Interviewer: The target is urease subunit gamma from Nitrososphaerota.

Target sequence: MIDIQIIIKGEKAQNSFSQKYYYPHESDEEIFFNSVQLVIARIEKKLKINLNEVLTIFLDFLVREHRKKRDIDEIKENLSKLLTHDQVLIGVPELVKKIEFSGRIDLNPKFTIVLNEPILIPEYIIKA

Starting minibinder: SERERLIRALERNIESNRELYREYQELLREVGGKEKKEVQFLMAPIERHTGDLERLLEKAKREA

The predicted pose of the binder on its target:
Amino acid sequence: MIDIQIIIKGEKAQNSFSQKYYYPHESDEEIFFNSVQLVIARIEKKLKINLNEVLTIFLDFLVREHRKKRDIDEIKENLSKLLTHDQVLIGVPELVKKIEFSGRIDLNPKFTIVLNEPILIPEYIIKA
Amino acid sequence: SERERLIRALERNIESNRELYREYQELLREVGGKEKKEVQFLMAPIERHTGDLERLLEKAKREA
């Protein structure tokens, strides 16, 4: 069972939106995991992915690591390393300045993970 | 400007979602039975997310 709300915030609170992912049964989860495979195939073809596809990849990672009983702080750290700016469509890093995952997976306690600027910027671009 | 960058980012992601939706529509024609319902289930979130982005784009353009 997956019951996760993702809230995405730009630099200003008014530029935010949310996406609900609710898969109460194994058959519903299989549909989600099929969508993940389609996104992975696009990444393997070196195509840049959009914001919707980024959320799909982040949620897949979160679900898998949480089911492995990985510590929440480790999951948060690894989510911040999952994708780089060159893997995403131009403009995606600007749309995802802050991302919050909240809810529950299976019968585990509810949790919240907040990422700031989760799309990794290569070091040579950061030099001002 | 920051607002101009936001507008361009929204426009790019909206267009990409529409392309993705069209790719699922093509897949829908190739599959049958249970797979058809699975593909349709994947298309609904794309459509909803695109609508949310369009509303944000309209808001950003009005404030310009």

Designer: Every structure and binding outcome here is a computer prediction, not a measurement.

Interviewer: What happens with Leu42 to Glu, in the binder's second helix?

Designer: It scores below the starting design, which remains the current lead. Leu42 rests against the target's Ile31 and Ser35, whereas with Glu the model cannot place the binder reliably. A charged group probably sits poorly beside the nonpolar Ile31.

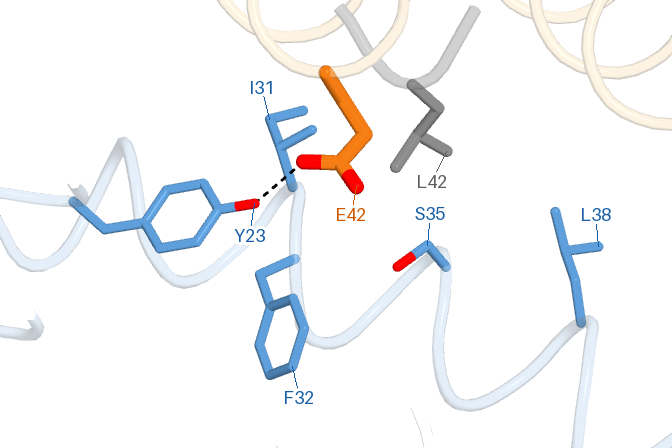
Leu42 to Glu near target Ile31 and Ser35, with the old side chain gray, the new one orange and target residues blue. Each close-up shows one of several predicted models, with close polar atoms joined by dashes; the text follows the consensus of the predictions, so the two can differ.

Interviewer: How about Leu6 to Phe and Asn13 to Gln in the first helix, with Glu38 to Ala in the second?

Designer: Predicted affinity rises, making this the current lead. Leu6 only grazes the target's Asn15 and Leu95, while the larger Phe settles against both. Gln13 keeps Asn's hydrogen bond to the target's Leu51 backbone and reaches the Ile90 backbone too. Position 38 trades target Ile31 for Asn34 and Ser35. Any of the three could be responsible.

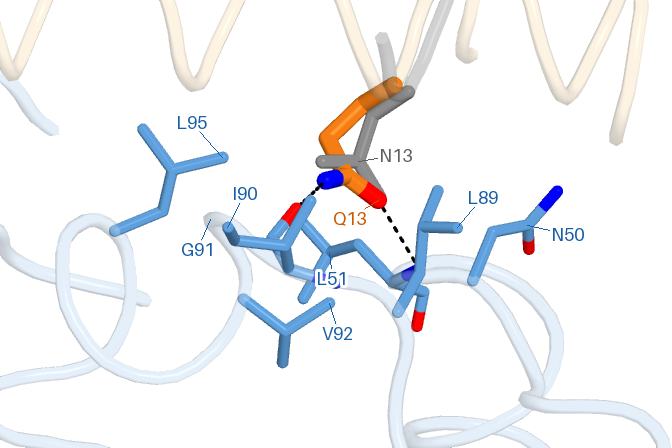
Asn13 to Gln, with target Leu51, Ile90 and Leu95.

Interviewer: And Leu20 to Met with Leu56 to Gln?

Designer: That mutant scores far below the current lead and has no dependable binding position. Leu20 lies against the target's Arg42 and Glu53, while Leu56 just brushes its Gln14 and Ser16. Flexible Met may fit less snugly, or polar Gln may remove useful nonpolar surface.

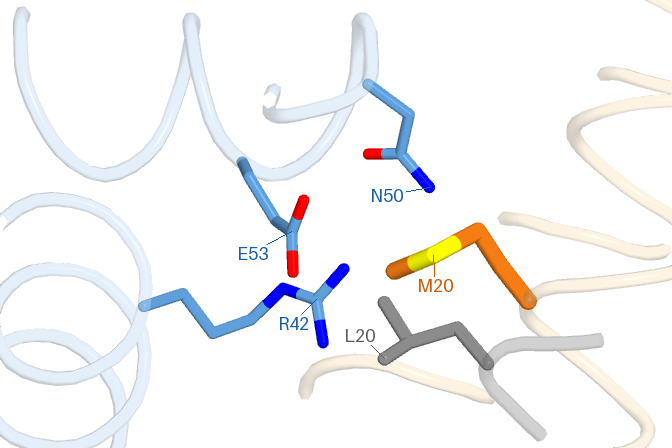
Leu20 to Met, with target Arg42, Asn50 and Glu53.

Interviewer: What about Gln13 to Ile and Phe41 to Leu?

Designer: Predicted affinity is about unchanged, so the current lead stays. Ile13 cannot make Gln's hydrogen bonds, but nestles against the target's Gly91 and Leu95. On the second helix, Leu41 meets the same target residues as Phe: Tyr23, Ile31 and Phe32. Nonpolar contact seems an adequate substitute in this combination.

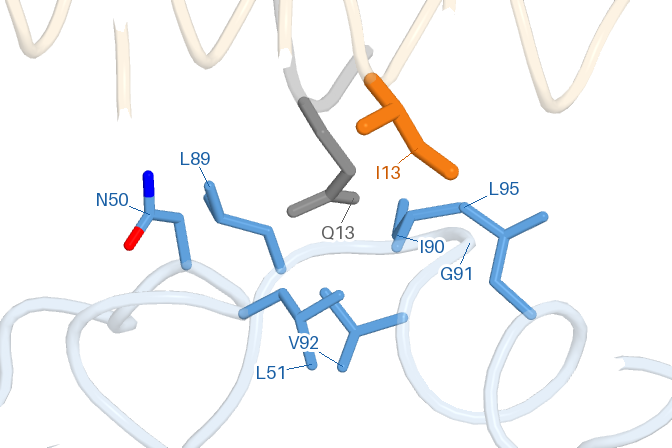
Gln13 to Ile, with target Leu51, Gly91 and Leu95.

Interviewer: Take Arg12 to Tyr with His49 to Asn.

Designer: The pair is predicted to strengthen binding greatly and becomes the current lead. Tyr12 retains Arg's contact with target Ile90, though not Leu89. Asn49 gives up His's contacts with target Phe17 and Leu51 but hydrogen bonds to Asn52. The binder's Asn17 also bonds to that residue, and its Gln13 switches from the target backbone to Asn50. This polar network may explain the gain, though neither mutation is seen alone.

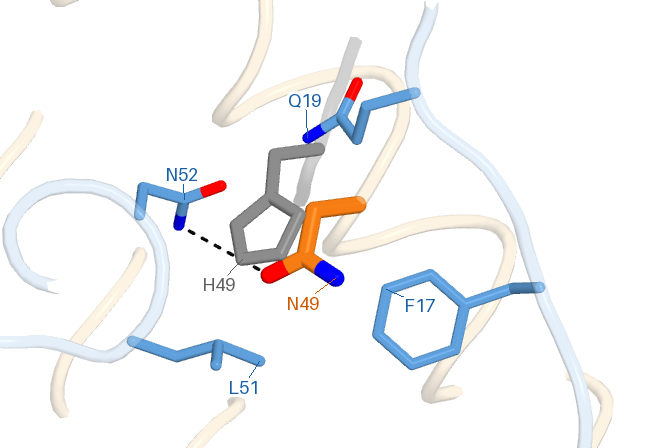
His49 to Asn, with target Phe17, Leu51 and Asn52.

Interviewer: What do Tyr12 to Ser, Gln13 to Ser and Ala38 to Ile do?

Designer: Predicted affinity falls sharply. Ser12 hydrogen bonds to the target's Ile90 backbone in place of Tyr's broader contact. Ser13 loses Gln's bond to target Asn50 and hardly reaches Leu51 or Leu95. Ile38 adds contact with target Leu38, but I suspect this cannot offset shrinking two neighboring side chains.

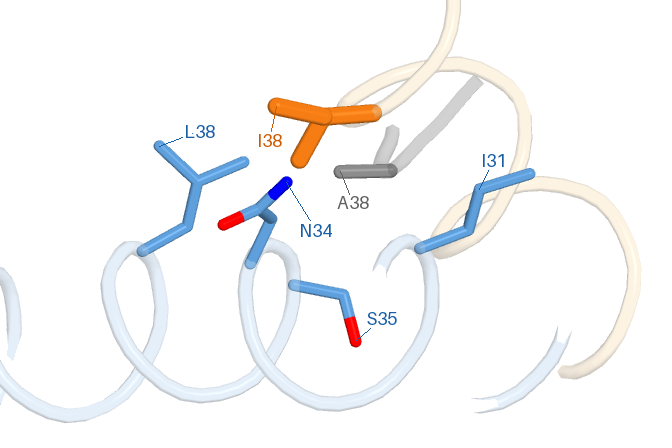
Ala38 to Ile, with target Asn34, Ser35 and Leu38.

Interviewer: And Gln13 to Lys alone?

Designer: It scores far below the current lead, leaving the binder's placement uncertain. Gln13 bonds to the target's Asn50 while tucked against Leu51 and Leu95. Since Ile is tolerated in an earlier mutant, the likelier problem is a positive charge between leucines, rather than the missing hydrogen bond.

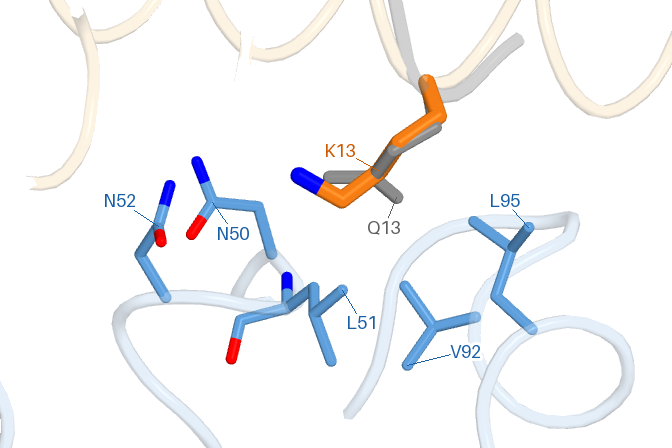
Gln13 to Lys, with target Asn50, Leu51 and Leu95.

Interviewer: How does Phe6 to Leu with Leu20 to Ser fare?

Designer: Binding is predicted to weaken severely, and no convincing complex emerges. Phe6 covers the target's Asn15 and Leu95, and Leu20 sits against its Asn50 and Glu53. Both replacements are smaller, which may loosen the first helix at two separate points.

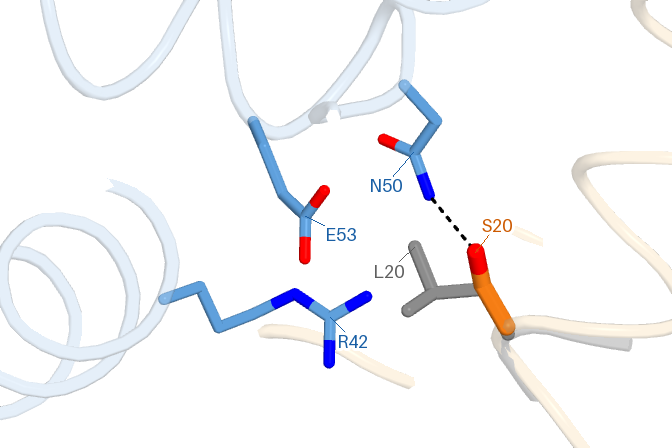
Leu20 to Ser, with target Arg42, Asn50 and Glu53.

Interviewer: What about Glu2 to Arg, at the start of that helix?

Designer: Predicted affinity falls steeply. Glu2 lies near the target's like-charged Glu11, and Arg turns that repulsion into a salt bridge. Farther along, binder Gln13 swaps target Asn50 for backbone partners, and binder Asn17 loses its bond to Asn52. These contacts don't clearly explain so large a drop.

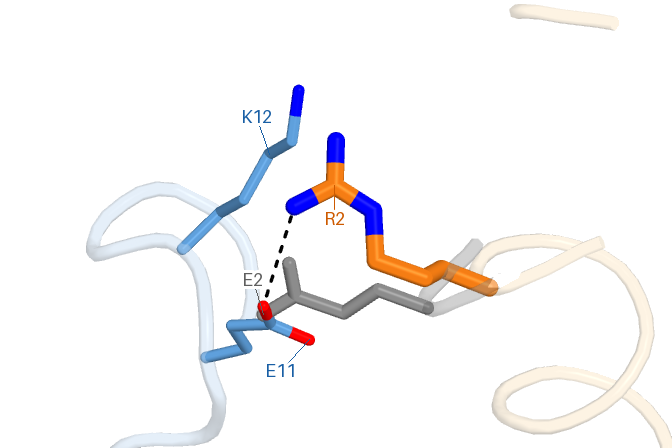
Glu2 to Arg, with target Glu11 and Lys12.

Interviewer: Consider Leu10 to Ile with Arg48 to Ala.

Designer: This mutant scores far below the current lead. Leu10 presses against target Leu95, which Ile, branching nearer the backbone, scarcely reaches. Arg48 skims the target's Ser18 and Gln19, while Ala makes no lasting contact. Either loss could matter, and Ile is also less favorable in a helix.

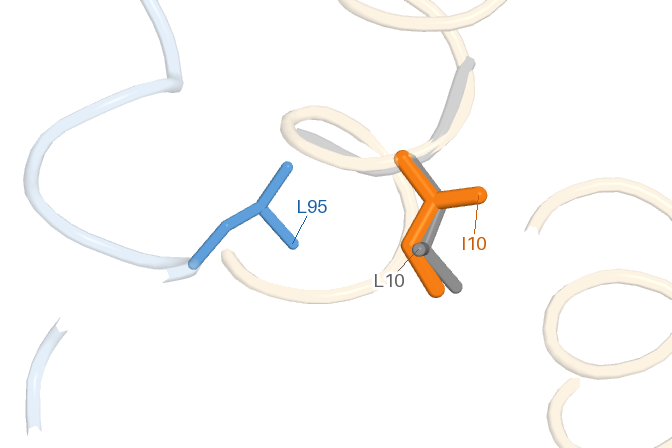
Leu10 to Ile, with target Leu95.

Interviewer: What does Phe6 to Gln do by itself?

Designer: It is predicted to weaken binding greatly. Gln hydrogen bonds to target Asn15 but gives up the ring's contact with Leu95. Binder Arg5 gains a salt bridge to target Glu94, while binder Gln13 loses its bond to Asn50. I infer that covering Leu95 is worth more than these new polar contacts.

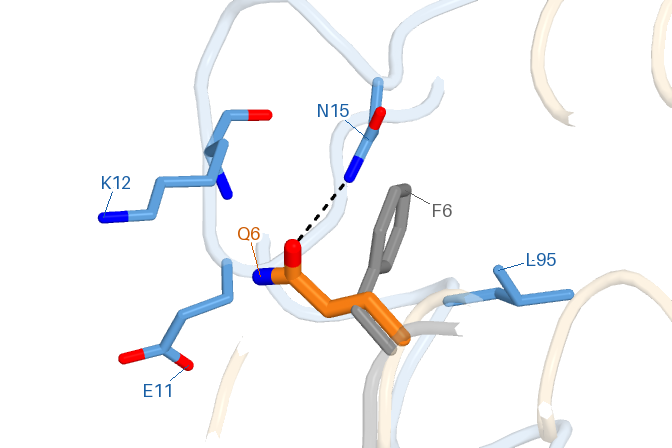
Phe6 to Gln, with target Asn15 and Leu95.

Interviewer: And Ala9 to Gln, Tyr24 to Arg and Leu42 to Tyr together?

Designer: Predicted affinity falls a long way. Gln9 gains a hydrogen bond to target Glu94 but loses Ala's contact with Leu95. Arg24 forfeits Tyr's bond to target Glu53 and brings a positive charge close to the target's Arg42. Tyr42 keeps Leu's neighbors, target Ser35, Leu38 and Val39. Repulsion and lost nonpolar contact are plausible causes, but they can't be separated.

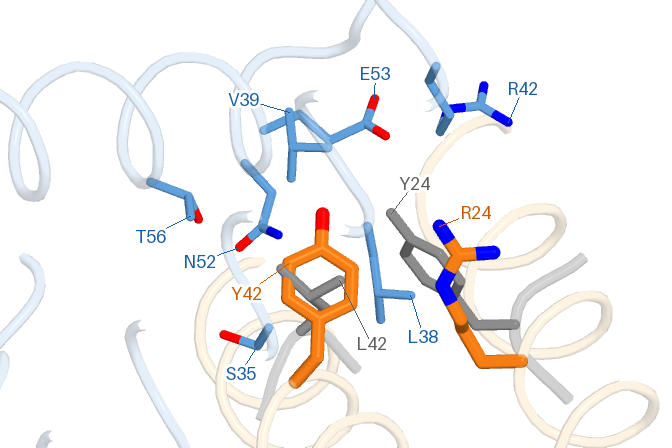
Leu42 to Tyr and Tyr24 to Arg, with target Leu38, Val39, Arg42 and Glu53.

Interviewer: What happens with Pro45 to Asn, within the second helix?

Designer: It scores far above the current lead and takes its place. Pro only just meets the target's Gln19 and Asn52, whereas Asn hydrogen bonds to Asn52. Removing proline also restores a backbone hydrogen bond donor, which may steady the helix. Binder Gln13 returns to the target's Leu51 and Ile90 backbone, but that shift also accompanies Glu2 to Arg, so it is unlikely to explain the gain.

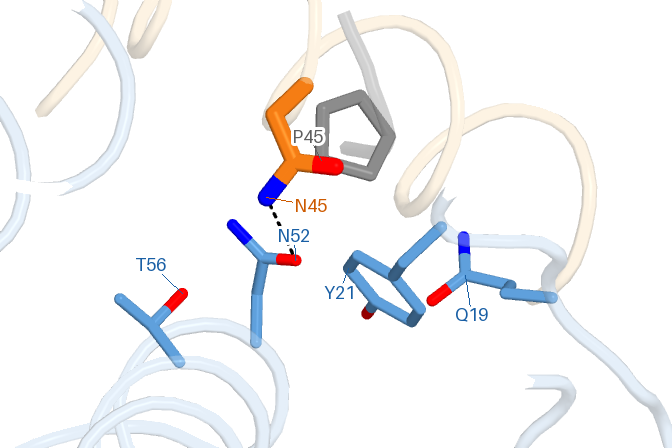
Pro45 to Asn, with target Gln19 and Asn52.

Interviewer: How about Leu20 to Ser with Phe41 to Ala?

Designer: Predicted affinity falls drastically. Ser20 bonds to target Asn50 but abandons Leu's contacts with Arg42 and Glu53. Ala41 retains only a faint touch on target Ile31, where Phe spans Tyr23, Ile31 and Phe32. Binder Asn45 also loses its bond to target Asn52. Each helix probably loses a nonpolar anchor.

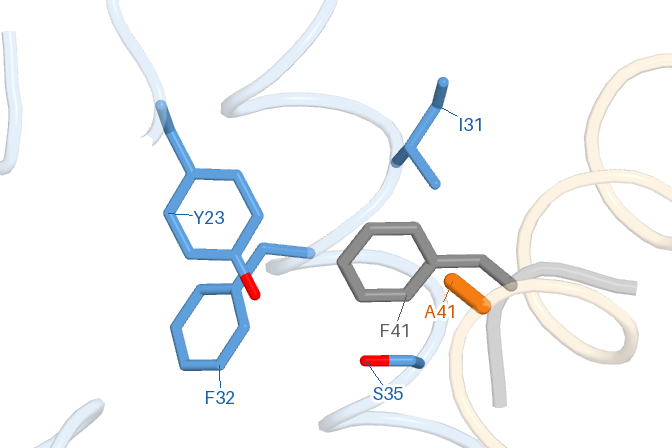
Phe41 to Ala, with target Tyr23, Ile31 and Phe32.

Interviewer: And Gln13 to Asn with Leu42 to Phe?

Designer: The mutant scores about level with the current lead, which stays. The shorter Asn13 keeps the bond to the target's Leu51 backbone but loses the one to Ile90. Phe42 extends Leu's contact with target Leu38 to Ser35, Val39 and Thr56. The effects may cancel, or both may be small.

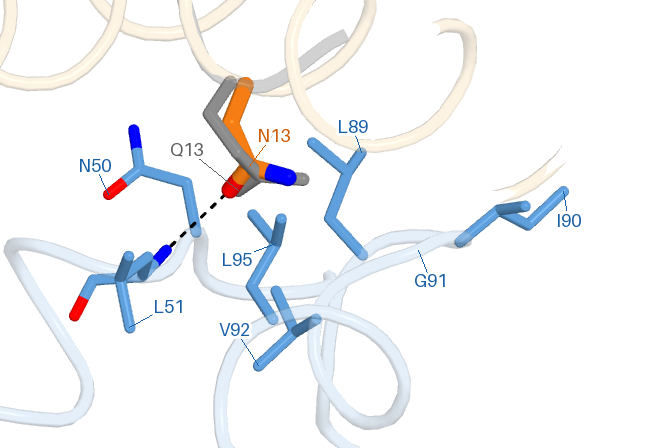
Gln13 to Asn, with target Leu51, Ile90 and Leu95.

Interviewer: What about Lys34 to Glu with Lys37 to Leu, early in the second helix?

Designer: Predicted affinity is essentially unchanged, and neither mutation is kept. Glu34 loses Lys's salt bridge with target Glu30 and only skims Asn34. Position 37 grazes target Ile31 as either Lys or Leu. This edge of the interface seems to contribute little.

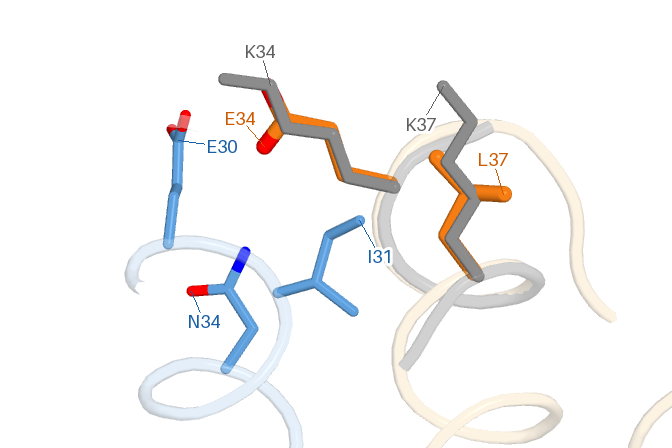
Lys34 to Glu and Lys37 to Leu, with target Glu30, Ile31 and Asn34.

Interviewer: Which design is best overall?

Designer: The one carrying Leu6 to Phe, Arg12 to Tyr, Asn13 to Gln, Glu38 to Ala, Pro45 to Asn and His49 to Asn. It scores far above the start, with a confidently predicted interface.

Final sequence: SERERFIRALEYQIESNRELYREYQELLREVGGKEKKAVQFLMANIERNTGDLERLLEKAKREA

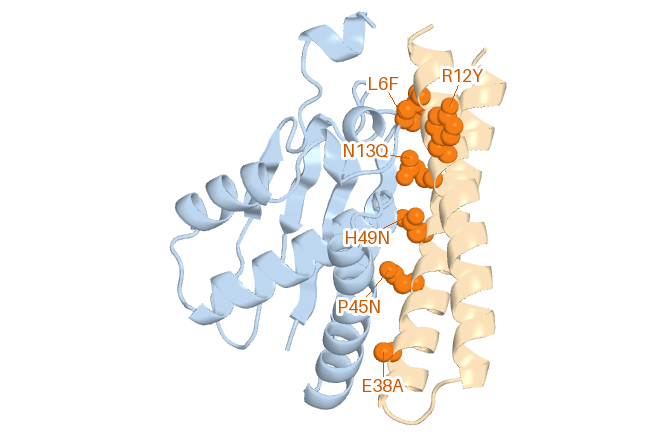
The final complex, with the target pale blue, the binder pale orange and side chains that differ from the start as orange spheres.

Interviewer: What does this target want from a binder?

Designer: On the first helix, the predictions favor nonpolar cover for target Leu95 from Phe6, Ala9 and Leu10, with Tyr12 against target Ile90. Position 13 suits an uncharged side chain of moderate size, such as Gln. Leu20 appears worth keeping beside target Arg42 and Glu53, though it only ever changes alongside other mutations.

On the second helix, they favor Phe or perhaps Leu at 41, against target Tyr23, Ile31 and Phe32, and Leu or perhaps Phe at 42. Small amides at 45 and 49 suit the polar patch around target Asn52 and Gln19.

They disfavor Glu at 42, Lys at 13, Gln at 6, Arg at 2, proline at 45 and combinations that shrink the anchoring side chains. A new hydrogen bond or salt bridge does not guarantee better predicted binding, especially when nonpolar contact is given up for it.